The target is a putative transcriptional regulator from Erythrobacter sp. NAP1.

Target sequence: MLKVVGTMLDQMLLQEPSEDGRPIPYNPKDYSILKALEASDGLSGSEIARRFGLPRTSIQSALDRLEKSDLIEKRPDPAGGRIKTLHLTTAGQAIRAKMNAHDLQNMRTMLAPLSEDERTLVLPLLERVADAIENAAKPANT

Starting binder sequence: SSFLRFLIRALRDAARAGISSPDLVPALLDFLLSLLRFFQFDREYKKSGGKDEEERKEYREDVRMQQEDIKDALRRFLEEIRAQ

Folding the sequences together gives this model.
Amino acid sequence: MLKVVGTMLDQMLLQEPSEDGRPIPYNPKDYSILKALEASDGLSGSEIARRFGLPRTSIQSALDRLEKSDLIEKRPDPAGGRIKTLHLTTAGQAIRAKMNAHDLQNMRTMLAPLSEDERTLVLPLLERVADAIENAAKPANT
Amino acid sequence: SSFLRFLIRALRDAARAGISSPDLVPALLDFLLSLLRFFQFDREYKKSGGKDEEERKEYREDVRMQQEDIKDALRRFLEEIRAQ
């Protein structure tokens, strides 16, 4: 199991679109936080930490890094509470769209060893999912 | 190839359960991608030598976050299957 998955991950890394040989540019905490905020707008830092079963202090560096990079922003609670909520910026949404596109490209690369019959079954399903993800990333009301 | 067979079986089962649900296939893909991201992360961590206590703590936290992503994605996928 792990050996086969490890070989697939190596194949995905060889297909990584890095023109200058840079590694994949993401930190696991950064990825998970951006994904959580994409799925649930307006979480507090404490809600994010609780979702992952970690102390608030364990994710603070990632929150600070994402805010410094203008990928997330804090907003005051409109009900007047002291707890600020976190939101993806426009740049954060664009990074999520790039991450989703990269993940789908990696999936297509991983499926390349499949037989033609296996690809005929799987690829149309993945293309429908890719279209659905890409449409959800666009602004509503076009 | 056992992971590929798992993937193909999961997609085939989703198709048999009525793939017309707009939420079922995204949930399955989210689960499979979260697994792939974890194995990529784990392999990259193990390539570098040297593991001080801070690096081991960071790894455990990163594993914990990704485990929760995987469990949440699996739960959502199973809920979509049951809704069929």

All structures and effects of edits described here came from computer predictions, not from measurements.

## Variant 1

Changing arginine 12 to lysine in binder helix 1 and valine 25 to phenylalanine in helix 2 produced predicted binding about equal to that of the template, the best design so far (here, the starting binder). Arg12 had grazed target Leu121, and Val25 had rested against target Val129. Neither replacement kept a steady contact, but the binder shifted and its Leu32 reached target Leu126, perhaps compensating. The template was unchanged.

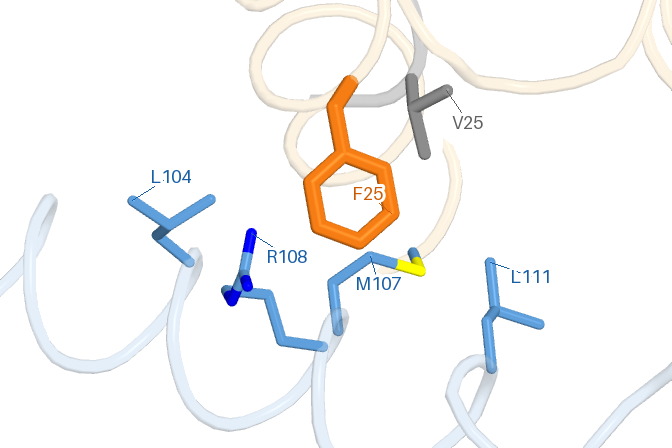
Valine 25 to phenylalanine near target Leu104, Met107, Arg108 and Leu111, with the old side chain gray, the new one orange and target residues blue. Dashes in these pictures mark polar contacts in a single prediction; the text goes by what most predictions agree on, which may be fewer bonds.

## Variant 2

Aspartate 30 to glutamate and lysine 47 to tryptophan, both in helix 2, shifted predicted binding unfavorably. Asp30 had formed a salt bridge with target Lys35, while Lys47 had no steady partner. The variant could not be placed reliably on the target, leaving the cause unclear. Both edits were dropped.

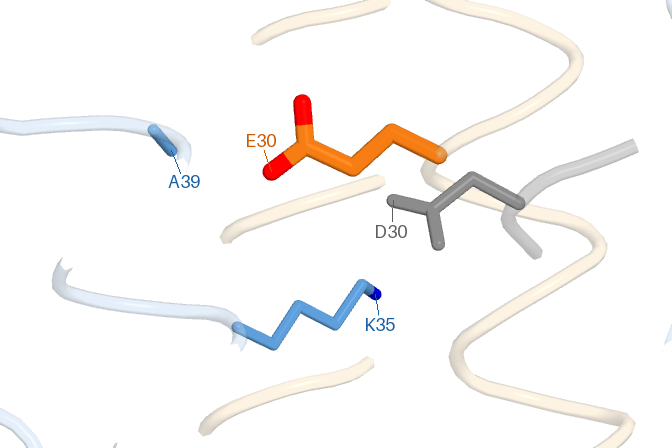
Aspartate 30 to glutamate, overlaid on the template's pose near target Lys35 and Ala39.

## Variant 3

The binder carrying phenylalanine 39 to leucine in helix 2 and glutamate 61 to arginine in helix 3 was predicted to underperform the template. Phe39 had touched target Leu2 and Leu9. Glu61 had paired with target Lys29 and hydrogen-bonded to target Ser58. No dependable pose emerged, but arginine beside that lysine would plausibly turn attraction into repulsion. Neither edit was kept.

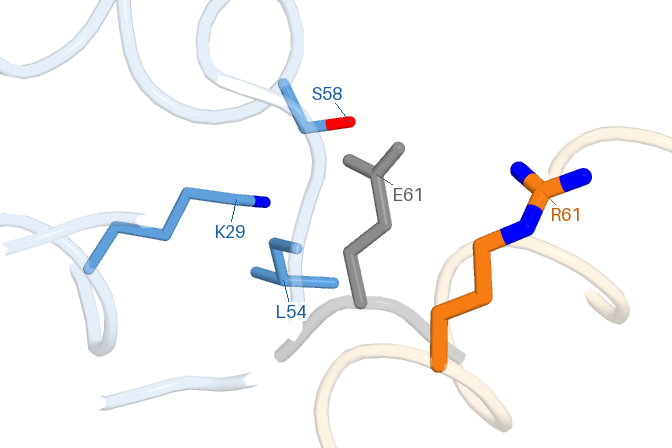
Glutamate 61 to arginine, overlaid on the template's pose near target Lys29, Leu54 and Ser58.

## Variant 4

Leucine 33 to alanine, leucine 36 to phenylalanine and phenylalanine 39 to glycine, all in helix 2, gave tighter predicted binding. Ala33 retained contact with target Asp103 and Met107, position 36 moved from target Leu9 to Met110, and Gly39 had no steady partner. The binder shifted, bringing its Leu35 against target Val5 and its Met65 against target Ser32. Redistributing bulk may have seated the helix better. This became the template.

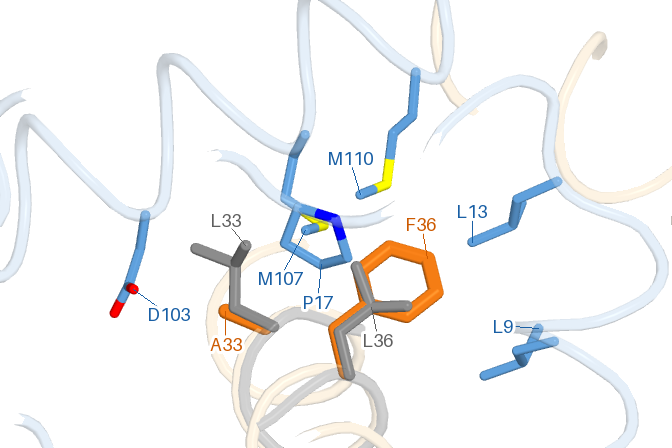
Leucine 36 to phenylalanine and leucine 33 to alanine, with target Leu9, Leu13, Asp103, Met107 and Met110.

## Variant 5

Leucine 28 to isoleucine in helix 2 and glutamine 66 to histidine in helix 3 moved predicted binding in an unfavorable direction. The original residues had only brushed target Leu126 and Pro28, respectively. The variant's pose was uncertain, and such light contacts did not explain the loss. The template stayed.

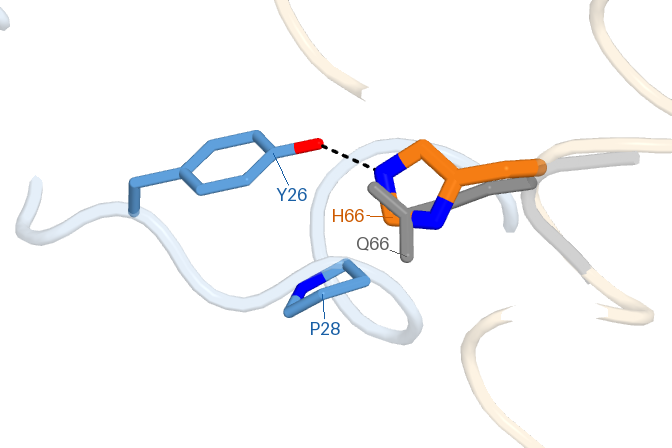
Glutamine 66 to histidine, near target Tyr26 and Pro28.

## Variant 6

With phenylalanine 6 to arginine and aspartate 13 to leucine in helix 1, the binder roughly matched the template in predicted binding. Neither position steadily touched the target before or after, which probably explains the tolerance. A shift brought binder Leu29 against target Arg108 without evident benefit, and the edits were set aside.

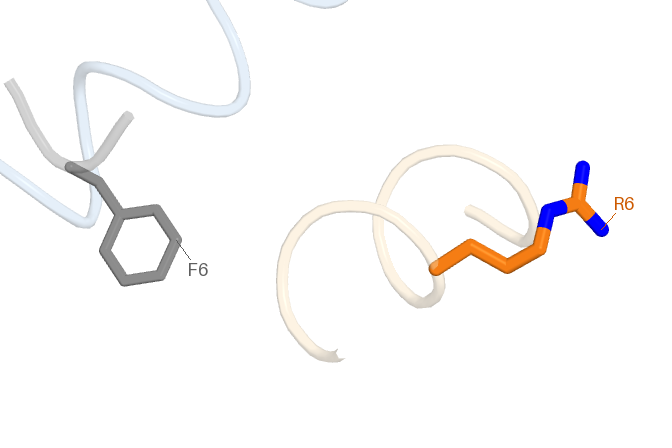
Phenylalanine 6 to arginine, with no target residue near enough to draw.

## Variant 7

Proline 26 to aspartate in helix 2 and glutamate 68 to valine in helix 3 produced stronger predicted binding. The pose shifted, and Asp26 skimmed target Leu104, where proline had made no steady contact. Val68 lay against target Phe52 as glutamate had, but a nonpolar side chain plausibly suited that aromatic ring better. Either edit could have helped, and both entered the template.

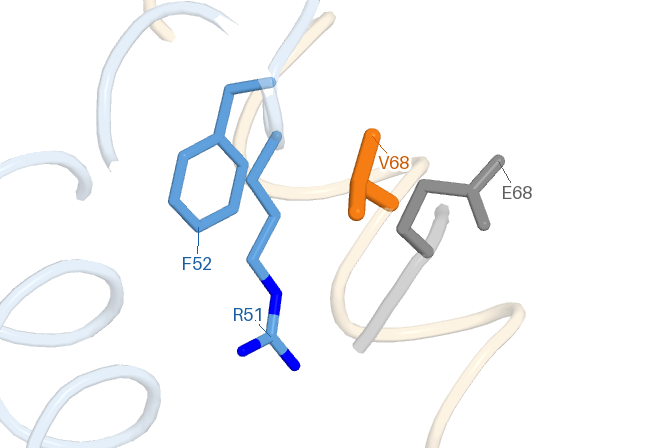
Glutamate 68 to valine, beside target Arg51 and Phe52.

## Variant 8

Aspartate 30 to glycine, glutamine 40 to methionine and arginine 43 to lysine, all in helix 2, left predicted binding about where it was. Position 30 lost its salt bridge to target Lys35, position 40 lost a hydrogen bond to target Glu19, and position 43 switched its salt bridge from target Glu16 to Asp10. Binder Arg37 also no longer sat near the like-charged target Lys35. The lost bonds seemed dispensable or offset, and the template stood.

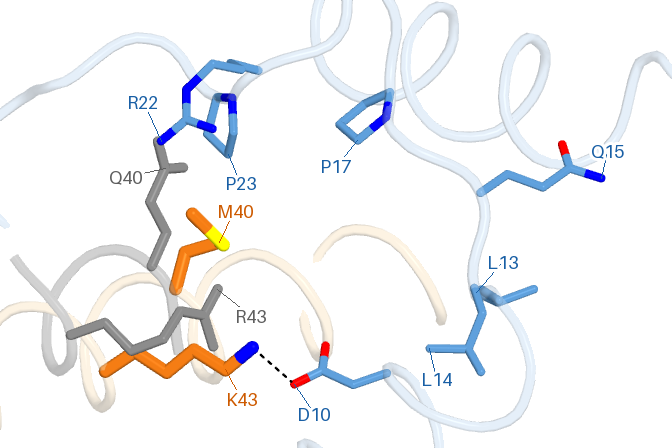
Glutamine 40 to methionine and arginine 43 to lysine, with target Asp10, Leu13, Leu14 and Arg22.

## Variant 9

A binder bearing leucine 11 to tryptophan in helix 1, plus leucine 28 to alanine and alanine 33 to arginine in helix 2, was predicted to fall far short of the template. Positions 11 and 28 lost touch with target Leu126. Arg33 gave up target Met107 and bonded to target Tyr31 and Asp103, while binder Arg37 lost its own bridge to Asp103. The new arginine may have displaced a neighbor at the cost of nonpolar packing. All were discarded.

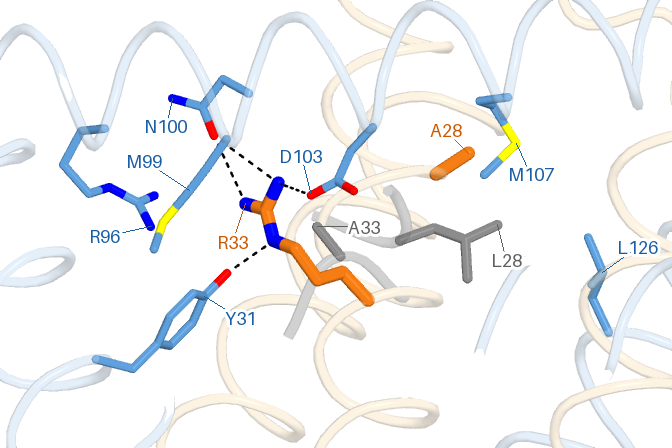
Alanine 33 to arginine and leucine 28 to alanine, with target Tyr31, Asp103, Met107 and Leu126.

## Variant 10

Aspartate 30 to leucine and glutamine 40 to alanine in helix 2 yielded tighter predicted binding. Leu30 traded the bridge to target Lys35 for packing on target Leu104, and Ala40 gave up target Glu19 to graze Leu13. In the shifted pose, binder Asp72 took over the pairing with Lys35, although binder Arg43 lost target Glu16. Nonpolar contact had apparently been added while the lysine kept a partner. Both edits joined the template.

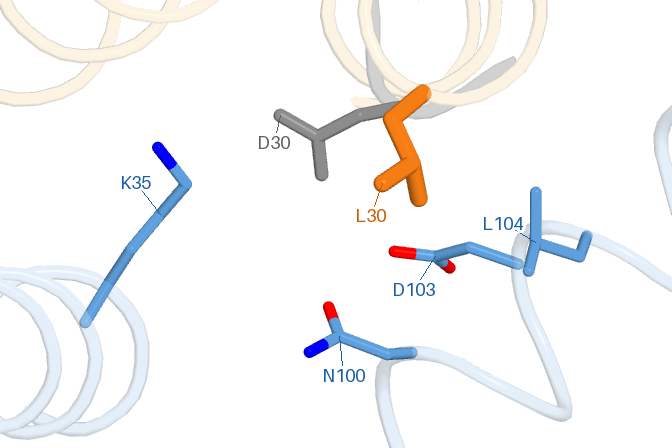
Aspartate 30 to leucine, among target Lys35, Asn100, Asp103 and Leu104.

## Variant 11

Leucine 28 to phenylalanine, arginine 37 to lysine and phenylalanine 41 to tyrosine in helix 2, with leucine 74 to lysine in helix 3, shifted predicted binding favorably. Lys37 bridged target Glu16 as well as Asp103, arginine's only acidic partner. Tyr41 kept target Pro28 and added Tyr26. Phe28 left target Leu126, and position 74 still had no steady contact. As the binder moved, its Ile8 reached Leu126 and its Ala40 settled against target Asp10 and Leu14. No edit could be credited alone, and all were carried forward.

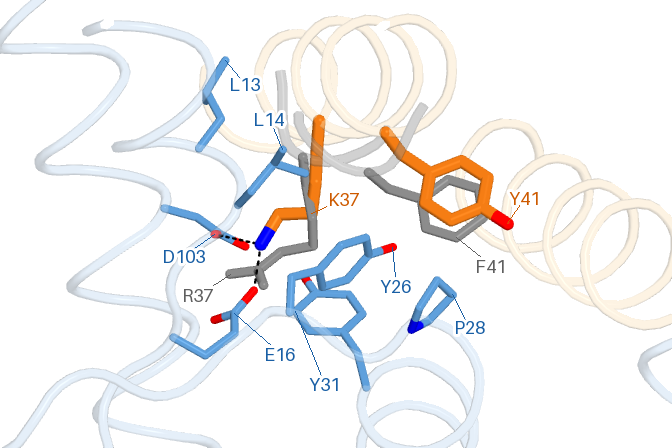
Arginine 37 to lysine and phenylalanine 41 to tyrosine, with target Glu16, Tyr26, Pro28 and Asp103.

## Variant 12

The binder with lysine 37 to arginine in helix 2 and aspartate 69 to valine in helix 3 trailed the template in predicted binding. Arg37 kept target Asp103 but lost Glu16. Val69 still touched target Ser32 but could not hydrogen-bond to it as aspartate had. Either polar loss may have outweighed the new packing of binder Phe36 on target Met8 and Leu9. The template was retained.

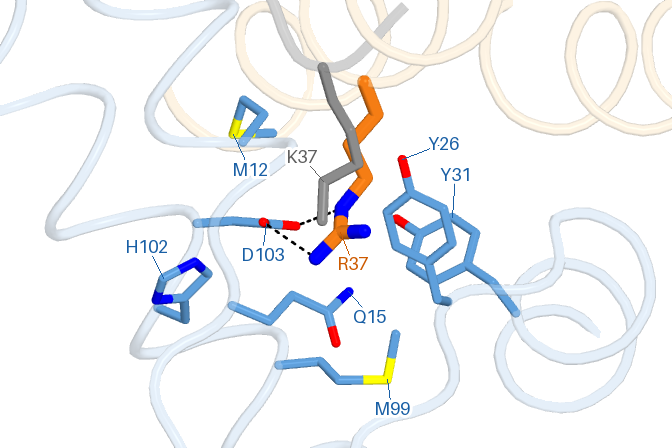
Lysine 37 to arginine, near target Met12, Tyr26, Tyr31 and Asp103.

## Variant 13

Leucine 29 to tyrosine and glutamate 44 to methionine in helix 2, with glutamate 58 to aspartate and aspartate 69 to asparagine in helix 3, gave roughly equivalent predicted binding. Tyr29 extended leucine's contacts to target Leu111, Met44 stayed on target Leu14, and Asp58 bridged target Lys29, which glutamate had only brushed. Asn69 preserved the bond to target Ser32, suggesting that hydrogen bonding mattered more there than charge. None was adopted.

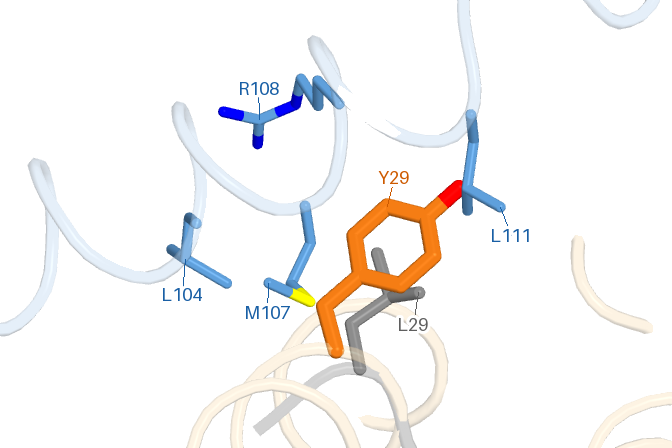
Leucine 29 to tyrosine, with target Leu104, Met107, Arg108 and Leu111.

## Variant 14

Phenylalanine 36 to tryptophan and lysine 37 to leucine in helix 2 shifted predicted binding sharply for the worse. Phe36 had nestled against target Leu13, Met107 and Met110, where tryptophan may have been too large. Leucine could not replace lysine's bridges to target Glu16 and Asp103. With no trustworthy pose, both explanations remained tentative. The edits were dropped.

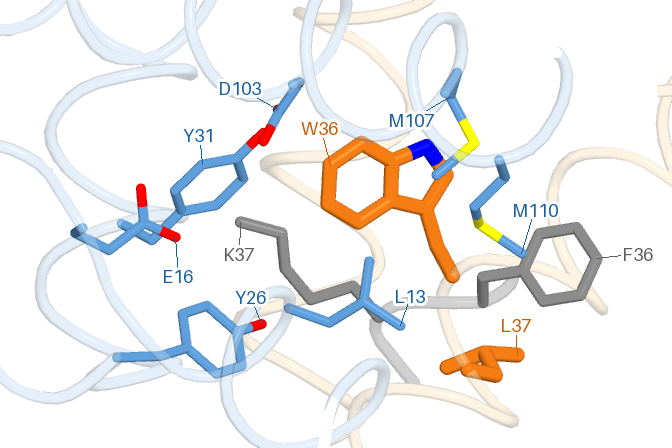
Phenylalanine 36 to tryptophan and lysine 37 to leucine, overlaid on the template's pose near target Leu13, Glu16, Asp103, Met107 and Met110.

## Variant 15

Carrying tyrosine 41 to leucine and glutamate 44 to methionine in helix 2, and alanine 73 to glutamine in helix 3, the binder was predicted to greatly underperform the template. Leu41 kept target Pro28 but lost Tyr26, binder Gln66 lost both, and Met44 left target Leu14. Gln73 gained a hydrogen bond to target Lys35. Since Met44 had been tolerated in variant 13, losing the aromatic ring was a likelier cause, though not isolated. The template stayed.

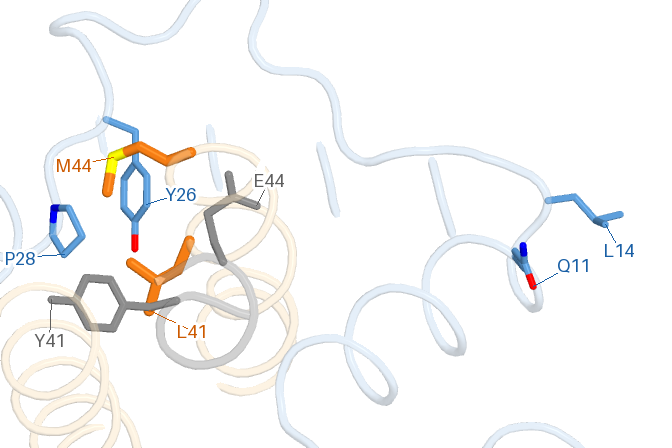
Tyrosine 41 to leucine and glutamate 44 to methionine, with target Leu14, Tyr26 and Pro28.

## Variant 16

Glutamate 44 to tyrosine in helix 2 and methionine 65 to asparagine in helix 3 produced much looser predicted binding. Glu44 had rested on target Leu14, and Met65 had lain among target Lys29, Ser32, Phe52, Leu54 and Ile59. Short, polar asparagine probably suited that largely nonpolar pocket poorly, though the pose was unreliable and Tyr44 may have contributed. Neither edit was kept.

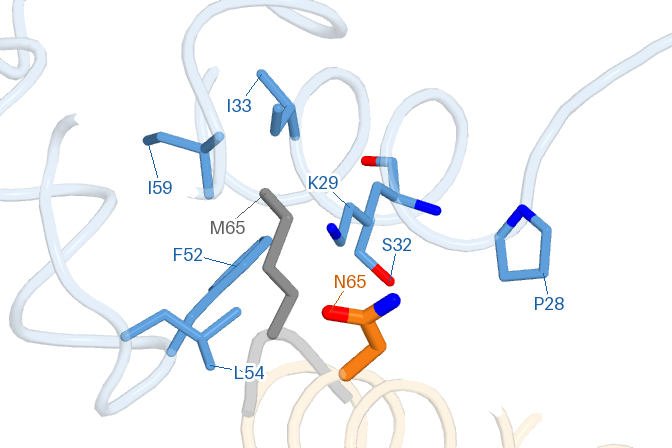
Methionine 65 to asparagine, among target Lys29, Ser32, Phe52, Leu54 and Ile59.

## The final design

Variant 11 was the best overall, combining its edits with those of variants 4, 7 and 10. It had a confidently modelled interface and far better predicted binding than the starting binder.

Final sequence: SSFLRFLIRALRDAARAGISSPDLVDAFLLFLASLFKFGAYDREYKKSGGKDEEERKEYREDVRMQQVDIKDAKRRFLEEIRAQ

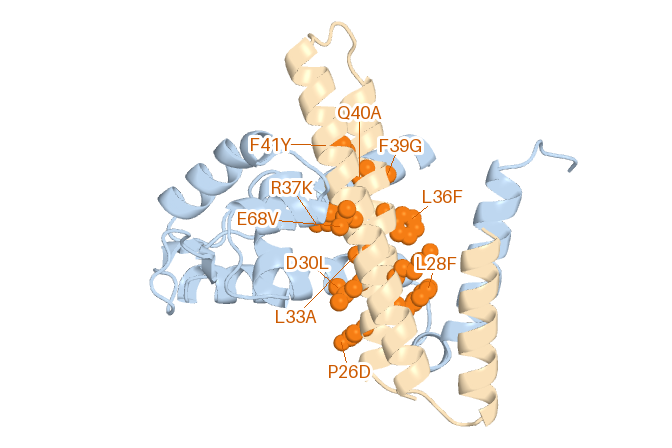
The final complex, with the target pale blue, the binder pale orange and side chains changed from the start as orange spheres.

## What the target wants

Binder helices 2 and 3 carried most of the interface. In helix 2, the predictions favored nonpolar residues at 29, 30, 32 and 33 against target Leu104 and Met107, and phenylalanine at 36 against target Leu13, Met107 and Met110. They also favored small residues at 33 and 40, lysine at 37 between target Glu16 and Asp103, and an aromatic ring at 41 against target Tyr26 and Pro28.

In helix 3, the favored arrangement placed Met65 and Val68 against target Phe52, acidic residues at 61 and 62 beside target Lys29, a hydrogen-bonding residue at 69 for target Ser32, and Asp72 opposite target Lys35.

The predictions argued against arginine at 33 or 61, tryptophan at 36, leucine at 37 or 41, asparagine at 65 and valine at 69. Each was tried alongside other edits, so these cautions remain inferences.